# Nanobody Replacements Against a Bacterial Cytidine Deaminase

The target is a bacterial cytidine deaminase, and the binder is a nanobody.

Target sequence: MNSPPRPDLDQLLAAARSVRRPLTLPRDCFAGKVGAALVTAEGDLFTGVNLDLACGIGFCAEHSAVAEMLKTHQTRVVAVAAVGRRGVLPPCGRCRELLIQIDPANANAEVLVAPGQTVPLGELLPRHWYPSEADAEA

Starting nanobody sequence: EVQLQASGGGLVQPGGSLRLSCAASGITLSDYLVSWYRQAPGKQREVVATINPLGGTAYQDSVEGRFTISRDMAKNTVYLQMNSLKPEDTAVYFCNALRLRSASENYWGQGTQVTVSS

Predicted structure:
């Protein structure tokens, strides 16, 4: 029996849901209300949870999943999903910017925006401000 | 060689219980994201319950509170305890073991039939 070399969207979503375990921190701050998972071009799967503290301190679940991925020096994401209390959560603008700045090829990443529905990241962040190397050298 | 053997299916009346088992050889299941999937005739496969290597669990909304995923590390086995079964739970149930950080370690067991009928 042949297994697919890369996790499918159901498996990606299952991984994201498995790490979503809300934790109330002291002083009414929170972690883990959102879980995220991503799959790399190499077929590796990484997960992350969000952090929500006072004074704007924190990060989205996609940020921590990316940080885990970067520990292996991988930068190319082929799919990403996040889940909150009510199900699938599309990435916020900061997470869209994060993914595109890590590697331009991530414009092609499949972003889960609703159950069973993906959109390429490039369509979610058109005309992004990030300058090209050609423009910088001009 | 890696093998996942799913067992424990059967015919049960509504309100009844079953316990599915997914026993593994060739891998250590506690290192994997282990999920139970189900597929009813003419329907798409869907994830029912998942347990990650850190012990975190997740459930499909329709089964939460009725189904429990657990593992026994000594027996290298993951279980799905299914309580308060309903006719809509009728399906073939499959176990899957997916190693985080490796796409080449994505293993599927053969299905076990669960039928809930009056």
């Amino acid at each position: 029996m042949n297994s697919p070399p890369r996790p499918d969207l159901d498996q990606l979503l299952a991984a994201a849901r498995s790490v979503r375990r809300p934790l109330t921190l002291p002083r009414d701050c929170f972690a883990g209300k959102v879980g995220a998972a991503l799959v790399t071009a190499e077929g590796d799967l990484f997960t992350g949870v969000n952090l929500d503290l006072a004074c704007g301190i924190g990060f989205c679940a996609e940020h921590s999943a990316v940080a885990e991925m970067l520990k292996t020096h991988q930068t190319r994401v082929v799919a990403v999903a996040a889940v909150g209390r009510r199900g699938v959560l599309p990435p916020c603008g900061r997470c869209r910017e994060l993914l595109i700045q890590i590697d331009p090829a991530n414009a092609n990443a499949e972003v889960l925006v609703a159950p069973g529905q993906t959109v390429p990241l490039g369509e979610l962040l058109p005309r992004h401000w990030y300058p090209s190397e050609a423009d910088a050298e001009a | 060689e890696v093998q996942l053997q799913a067992s424990g299916g059967g015919l049960v009346q509504p309100g009844g219980s079953l316990r599915l088992s997914c026993a593994a050889s060739g891998i250590t299941l506690s290192d994997y994201l282990v999920s139970w999937y189900r597929q009813a005739p003419g329907k798409q496969r869907e994830v029912v319950a998942t347990i990650n290597p850190l012990g975190g669990t997740a459930y499909q909304d329709s089964v939460e509170g009725r189904f429990t995923i657990s593992r026994d590390m000594a027996k290298n086995t993951v279980y799905l305890q299914m309580n308060s079964l309903k006719p809509e739970d009728t399906a073939v149930y499959f176990c899957n073991a997916l190693r985080l950080r490796s796409a080449s370690e994505n293993y599927w067991g053969q299905g076990t039939q669960v039928t809930v009928s009056s």

The structures and the effects of the replacements were all computed from modelled interfaces, not measured by experiment. Residues are numbered sequentially along each chain, not by an antibody scheme.

## L33I/L98A

The starting design was the first baseline. Its L33, in CDR1, packed against A15 on a target helix, and its L98, in CDR3, packed against P7 in a target loop. L33I changed the shape of one greasy side chain, while L98A cut the other down to a methyl group.

This mutant is expected to be a much weaker binder, so the baseline stayed as it was. The model could no longer place it reliably on the target, which leaves no new contacts to read. A likely contributor is the nonpolar surface lost in L98A, but the pair doesn't separate the two positions.

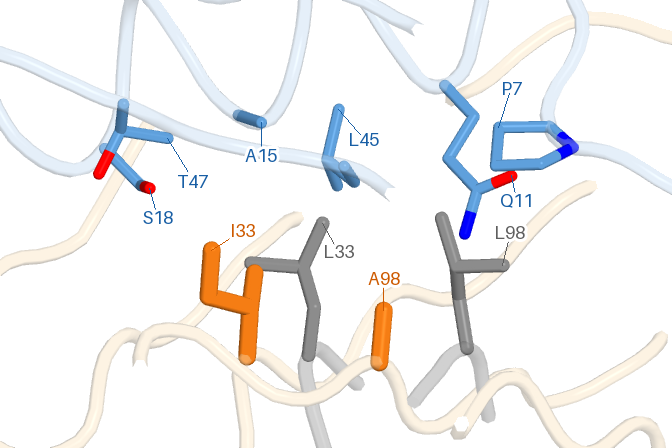
Close-up of L33I/L98A, with the old side chains in gray, the new ones in orange and target residues, including P7 and A15, in blue. Each close-up shows one of several predicted models, with close polar atoms joined by dashes; some don't hold up in repeat predictions, and the text doesn't count them.

## T50F/N106Y

T50, in CDR2, packed on the target's A14. N106, in CDR3, hydrogen-bonded to the target's Q11. Both replacements brought in a large aromatic ring, one in place of a small side chain and one in place of a compact amide.

The mutant is expected to be a far weaker binder than the baseline, which was kept. Its predicted placement was too uncertain to assign contacts. Size is the simplest explanation, since both rings need much more room than the residues they replaced, though either one could have been enough.

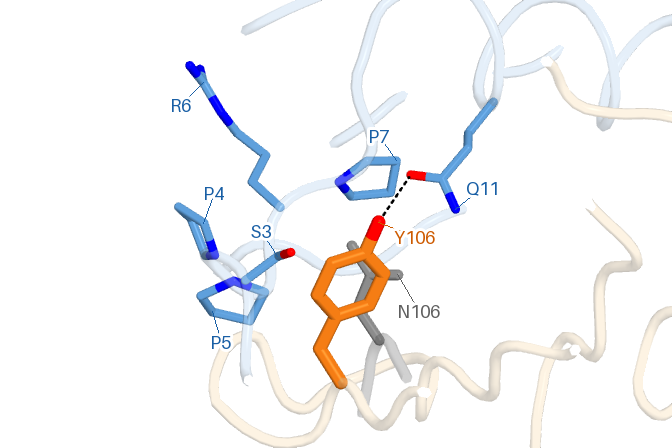
Close-up of N106Y, with target residues including P5, P7 and Q11.

## T57I/R101I

T57, in CDR2, made only slight contact with the target's S18. R101, in CDR3, did much more: it shared a backbone-to-backbone hydrogen bond with L45, packed on F46 and formed a salt bridge with E68, although it also sat near the like-charged K71. Both positions became isoleucine.

Binding is expected to be about the same, and the baseline was not replaced. I57 still only brushed S18, and I101 kept just light contact with L45 and F46. The binder's S102 lost its backbone hydrogen bond to D44, while its Y37 gained packing on D10. Losing the charge near K71 as well as the bond to E68 may have partly balanced out, but the contacts don't settle it.

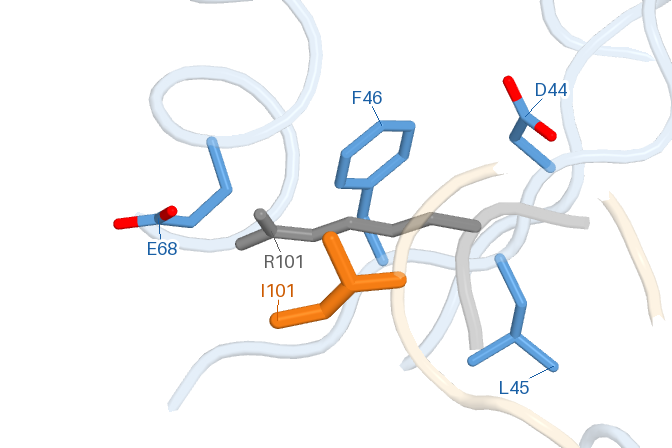
Close-up of R101I, with the target's D44, L45, F46 and E68.

## L98F/R101S

Here L98, the CDR3 leucine on P7, became a larger aromatic residue. R101, with its contacts to L45, F46 and E68, became a short, uncharged serine.

This one is expected to be a weaker binder, so neither replacement was carried forward. F98 held on to P7 and added packing on L45. S101 kept the backbone hydrogen bond with L45 and the packing on F46, but could not form the salt bridge with E68. That lost charge pair may have mattered, yet T57I/R101I gave it up too without a predicted penalty, so it can't be the whole story.

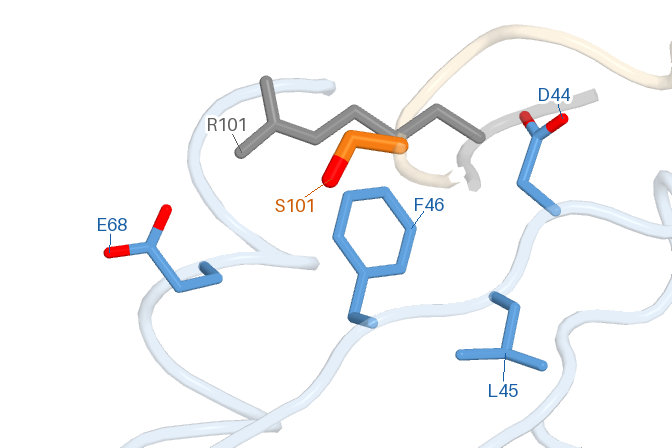
Close-up of R101S, with the target's D44, L45, F46 and E68.

## Y59S/S104G

These two sat at the margins. Y59, in CDR2, lightly touched the target's R17, and S104, in CDR3, lightly touched P5. Y59S removed an aromatic ring, and S104G removed a small polar side chain.

No real change in binding is expected, and the baseline stayed put. S59 and G104 kept the same light contacts. Nearby in CDR3, the backbone hydrogen bond with L45 moved from R101 to L100, and R101 was no longer close to K71. Side chains that contributed so little probably had little to lose.

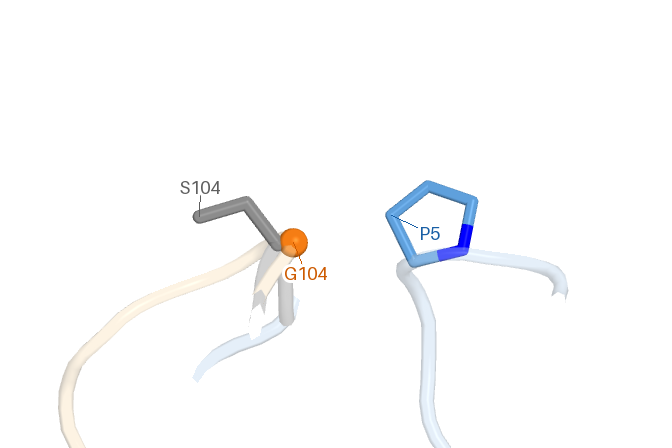
Close-up of S104G, with the target's P5.

## S35F/R101L

S35, in CDR1, only grazed A14 on the target helix, and S35F put a large ring there. R101L swapped the arginine that reached L45, F46 and E68 for a neutral, greasy side chain.

The mutant is expected to be a weaker binder than the baseline, which remained in place. F35 did gain packing on the target's Q11 and A14, and L101 still packed on F46. The backbone hydrogen bond with L45 and the salt bridge with E68 were gone, as was S102's backbone hydrogen bond to D44. The added nonpolar contact probably did not make up for the lost polar ones.

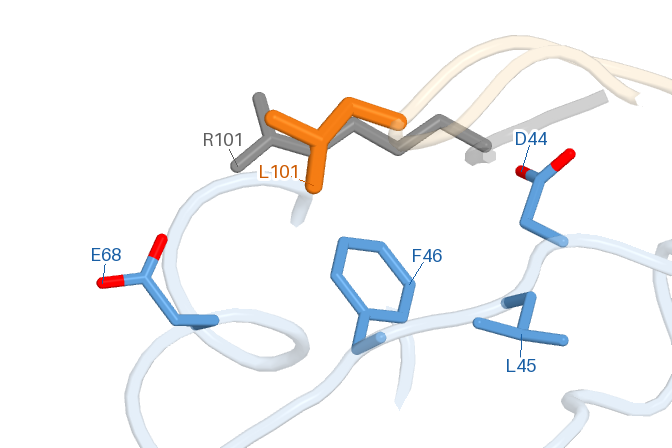
Close-up of R101L, with the target's D44, L45, F46 and E68.

## N52F/N106Y

N52, in CDR2, was one of the busier residues: its side chain hydrogen-bonded to both the backbone and the side chain of the target's S18, and it packed there too. N106 again supplied its hydrogen bond to Q11. Both became aromatic.

A much weaker binder is expected, and the baseline was retained. The model found no dependable placement for the complex. Phenylalanine's side chain cannot form the hydrogen bonds that N52 made, which is a plausible part of the problem, but N106Y was changed at the same time.

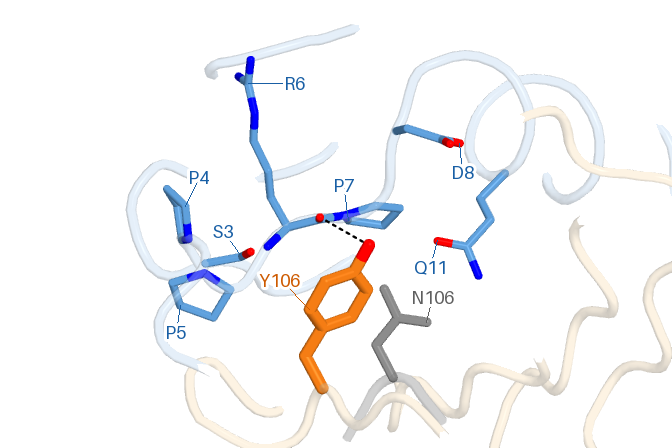
Close-up of N106Y from this pair, with target residues including P7, D8 and Q11.

## S35D/Y107F

S35 still had only its light contact with A14, and S35D gave it a negative charge. Y107, in CDR3, had no lasting contact with the target, and Y107F removed just its hydroxyl group.

Despite those modest starting contacts, the mutant is expected to be a far weaker binder. The baseline was unchanged. No trustworthy arrangement emerged from the model. A charge placed beside nonpolar A14 is a reasonable suspect, but the contacts don't prove it, and Y107F was never tested alone.

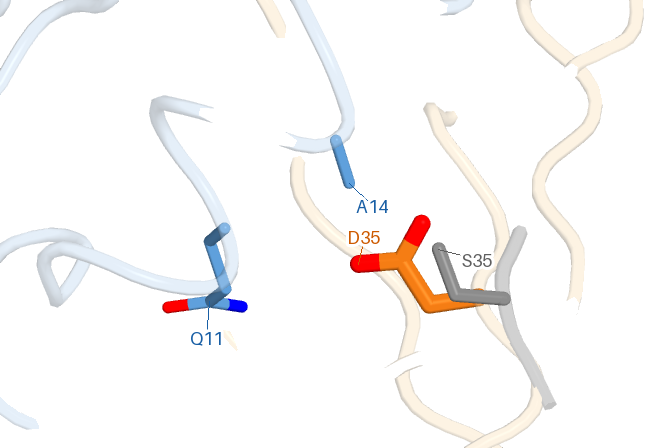
Close-up of S35D, with the target's Q11 and A14.

## N52T/T57V

This pair stayed within CDR2. N52 had its hydrogen bonds and packing at S18, and T57 had its light touch on the same residue. N52T shortened the side chain and removed the amide, while T57V exchanged a hydroxyl for a methyl group.

The result is expected to be a much weaker binder, so both changes were dropped. T52 only skimmed S18, V57 had no stable target contact, and the binder's A58 lost its packing on R17. New packing by V47 on A14 and by T50 on S18 did not compensate. Losing the amide's hydrogen bonds likely hurt.

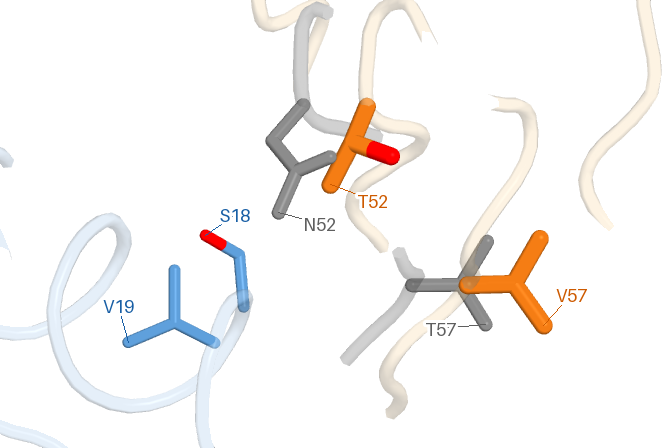
Close-up of N52T/T57V, with the target's S18 and V19.

## N52D/A103V

N52 was changed again, this time to a negatively charged residue of similar size, giving up the asparagine that bonded to S18. A103, in CDR3, packed on G43 in a target strand, and A103V enlarged that small nonpolar side chain.

This mutant is expected to be a stronger binder, and both replacements became part of the baseline. D52 exchanged the S18 contacts for a salt bridge with the target's R21. V103 packed on P7, G43 and L45 and formed a backbone-to-backbone hydrogen bond with G43. V47 gained packing on A14, and L100 took over the backbone bond with L45 from R101, while S102 lost its backbone bond to D44. The opposite charges and the larger nonpolar surface both make sense here, but their shares can't be separated.

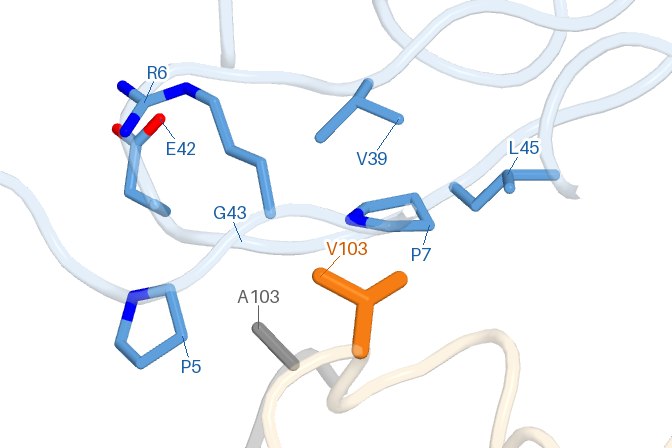
Close-up of A103V, with target residues including P7, G43 and L45.

## T57S/S102E

In the new baseline, T57 lightly touched the target's R21, and S102 lightly touched G43 and D44. T57S was a small trim, whereas S102E added length and a negative charge.

The mutant is expected to be a far weaker binder, and the D52/V103 baseline carried on. Its position on the target could not be modelled with confidence. Repulsion between E102 and the like-charged D44 is a plausible cause, although T57S was also present.

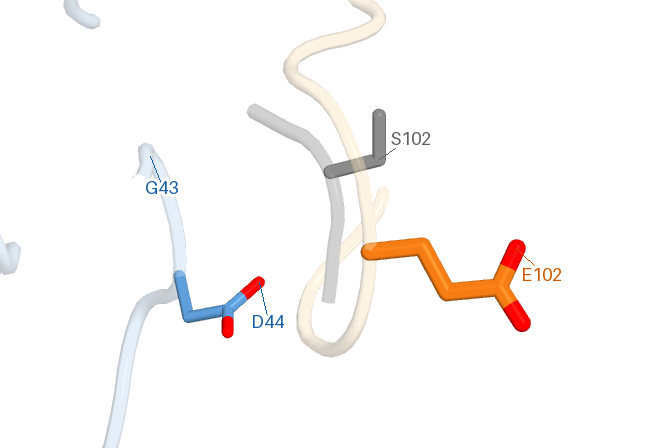
Close-up of S102E, laid onto the earlier design's pose, with the target's G43 and D44.

## N96S/N106F

Both of these CDR3 asparagines hydrogen-bonded to the target's Q11. N96S put in a shorter polar side chain, and N106F put in an aromatic one with no hydrogen-bonding group.

A much weaker binder is expected, and neither replacement was kept. The modelled complex had no reliable geometry. With both amides gone, the polar contact at Q11 was probably compromised, but the pair doesn't show which loss mattered more.

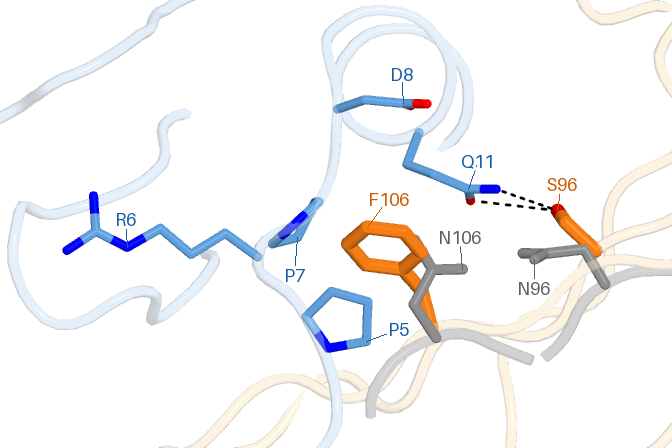
Close-up of N96S/N106F, with target residues including P7 and Q11.

## D52Y/N96T

D52 carried the salt bridge to the target's R21, and N96 the hydrogen bond to Q11. D52Y replaced a charge with a bulky aromatic ring, and N96T replaced an amide with a branched side chain bearing a hydroxyl.

This mutant is expected to be a far weaker binder, leaving the baseline as it was. The model did not converge on a believable placement. Tyrosine cannot supply the negative charge that paired with R21, which may be part of the reason.

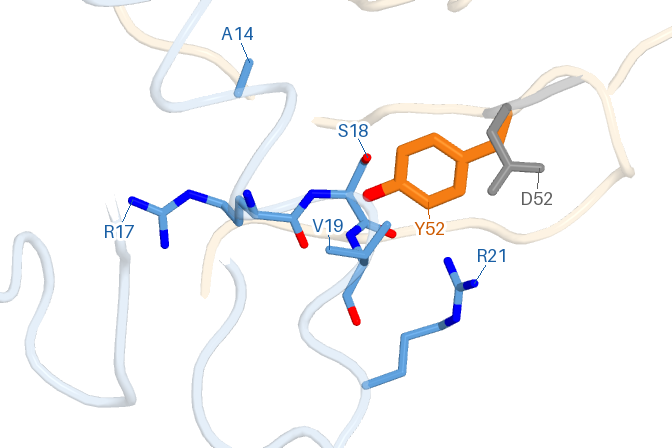
Close-up of D52Y, laid onto the earlier design's pose, with target residues including S18 and R21.

## L54E/S102N

L54, in CDR2, had no lasting contact with the target, and L54E made it negatively charged. S102 still made light contact with G43 and D44, and S102N gave it a larger but uncharged polar side chain.

The pair is expected to be a stronger binder, so E54 and N102 joined D52 and V103 in the baseline. E54 still had no stable contact, and N102 touched the same two residues as lightly as before. The one clear gain was next door, where R101's side chain formed a hydrogen bond to the backbone of L45. That may have helped, but the contacts don't show which replacement was responsible.

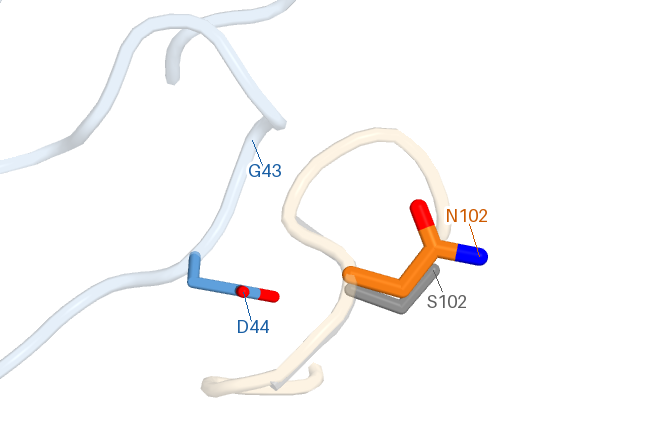
Close-up of S102N, with the target's G43 and D44.

## S104G/N106D

S104 lightly touched the target's P5, and N106 hydrogen-bonded to Q11. S104G removed a side chain, while N106D kept nearly the same size but swapped the neutral amide for a negative charge.

The mutant is expected to be a much weaker binder, and the baseline was not altered. No confident placement on the target was predicted. S104G had made no real difference alongside Y59S, so N106D is the likelier culprit. Its added charge may suit this spot poorly, though the newer baseline could also have changed how S104G behaves.

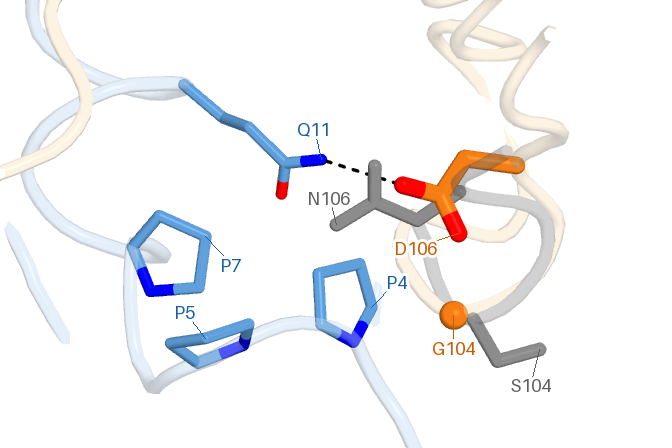
Close-up of S104G/N106D, with target residues including P5 and Q11.

## R101D/N102I

By now R101 packed on the target's D44 and F46 and hydrogen-bonded through its side chain to the backbone of L45. N102 had its light contact with G43 and D44. R101D reversed a charge, and N102I replaced a polar side chain with a greasy one.

This is expected to be a far weaker binder, so R101 and N102 stayed. The nanobody shifted on the target. D101 only grazed L45 and F46, and I102 only grazed D44 and F46. L33 gained packing on S18, Y37 on D10, and S104 a backbone hydrogen bond to D44, but L100 lost its backbone bond with L45 and V103 lost its packing on P5 and R6. A negative charge near D44 was probably unfavorable.

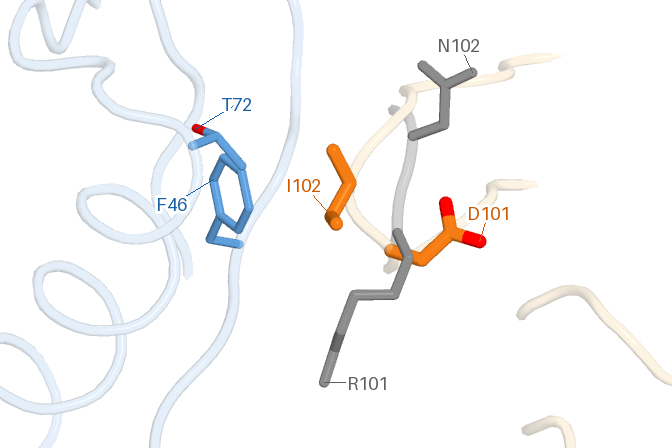
Close-up of R101D/N102I, with the old binder laid onto the new pose and the target's F46 and T72.

## D52N/T57I

D52 was salt-bridged to the target's R21, and T57 lightly touched that same arginine. D52N restored the asparagine of the starting design, and T57I placed a larger nonpolar residue nearby.

The mutant is expected to be a stronger binder, and N52 and I57 entered the baseline beside E54, N102 and V103. N52 regained its side-chain hydrogen bonds to the backbone and side chain of S18, along with its packing there. I57 lightly touched S18, V47 added packing on D10, and W108 lost its packing on Q11. The recovered hydrogen bonds plausibly outweighed the lost salt bridge, but T57I may have contributed too.

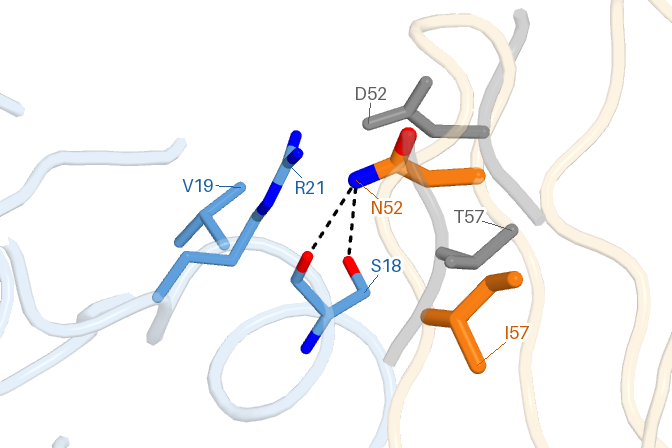
Close-up of D52N/T57I, with the target's S18, V19 and R21.

## T50Y/R101I

T50 packed on the target's A14. R101 had its packing on D44 and F46 and its hydrogen bond to the backbone of L45. T50Y brought in a large aromatic side chain with a hydroxyl, and R101I removed the positive charge.

A much weaker binder is expected, so the baseline held. Y50 did hydrogen-bond to the backbone of R17 and pack on R17 and S18, but the whole pose moved. I101 kept only a light touch on L45, V47 lost its packing on D10 and A14, and N52 lost its hydrogen bond to S18's side chain. New packing by L33 on S18, L100 on A15 and S104 on D44 did not offset this. Tyrosine's bulk probably forced some of the shift.

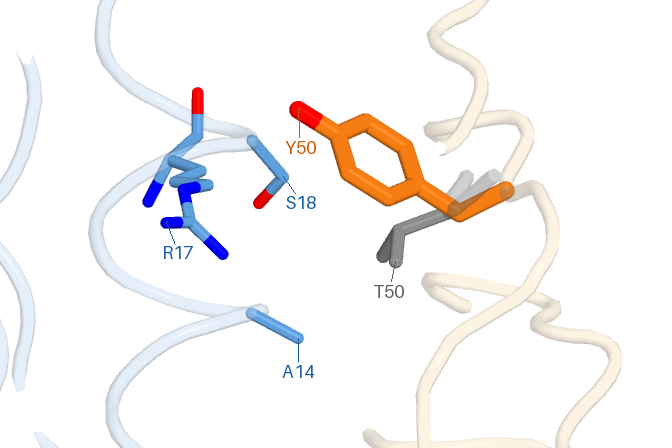
Close-up of T50Y, with the target's A14, R17 and S18.

## The final design

The best design was the baseline from D52N/T57I. It differs from the start by L54E, T57I, S102N and A103V, and is expected to be a much stronger binder than the starting nanobody.

Final nanobody sequence: EVQLQASGGGLVQPGGSLRLSCAASGITLSDYLVSWYRQAPGKQREVVATINPEGGIAYQDSVEGRFTISRDMAKNTVYLQMNSLKPEDTAVYFCNALRLRNVSENYWGQGTQVTVSS

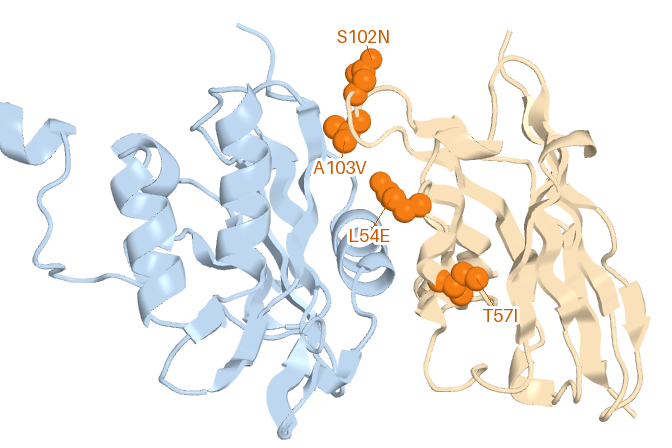
The whole final complex, with the target in pale blue, the binder in pale orange and the side chains that differ from the start shown as orange spheres.

## What this target wants from a binder

The predictions favor small or medium side chains against the target helix around A14, A15 and S18. T50 fits beside A14, and both mutants with an aromatic residue there did badly. At position 52, asparagine bonded to S18 and aspartate paired with R21, and each appeared in an improved mutant. Threonine, phenylalanine and tyrosine appeared only in much weaker ones.

At Q11, the predictions favor keeping both N96 and N106. Every mutant that changed either one fared far worse, whether N106 became aromatic or acidic, though each also carried a second change.

Along the target's loop from P5 to P7 and its strand from G43 to F46, a medium nonpolar residue at position 103 looks useful: V103 covers both. L98 on P7 and L100 on L45 add to that greasy contact. R101 is best kept in the final setting, where it reaches D44, L45 and F46, although isoleucine was tolerated once in the starting design. Near D44, a neutral polar residue at position 102 is the safer choice, and added negative charge is best avoided.

E54 and I57 came along with improvements but made little or no direct contact, so their value remains uncertain.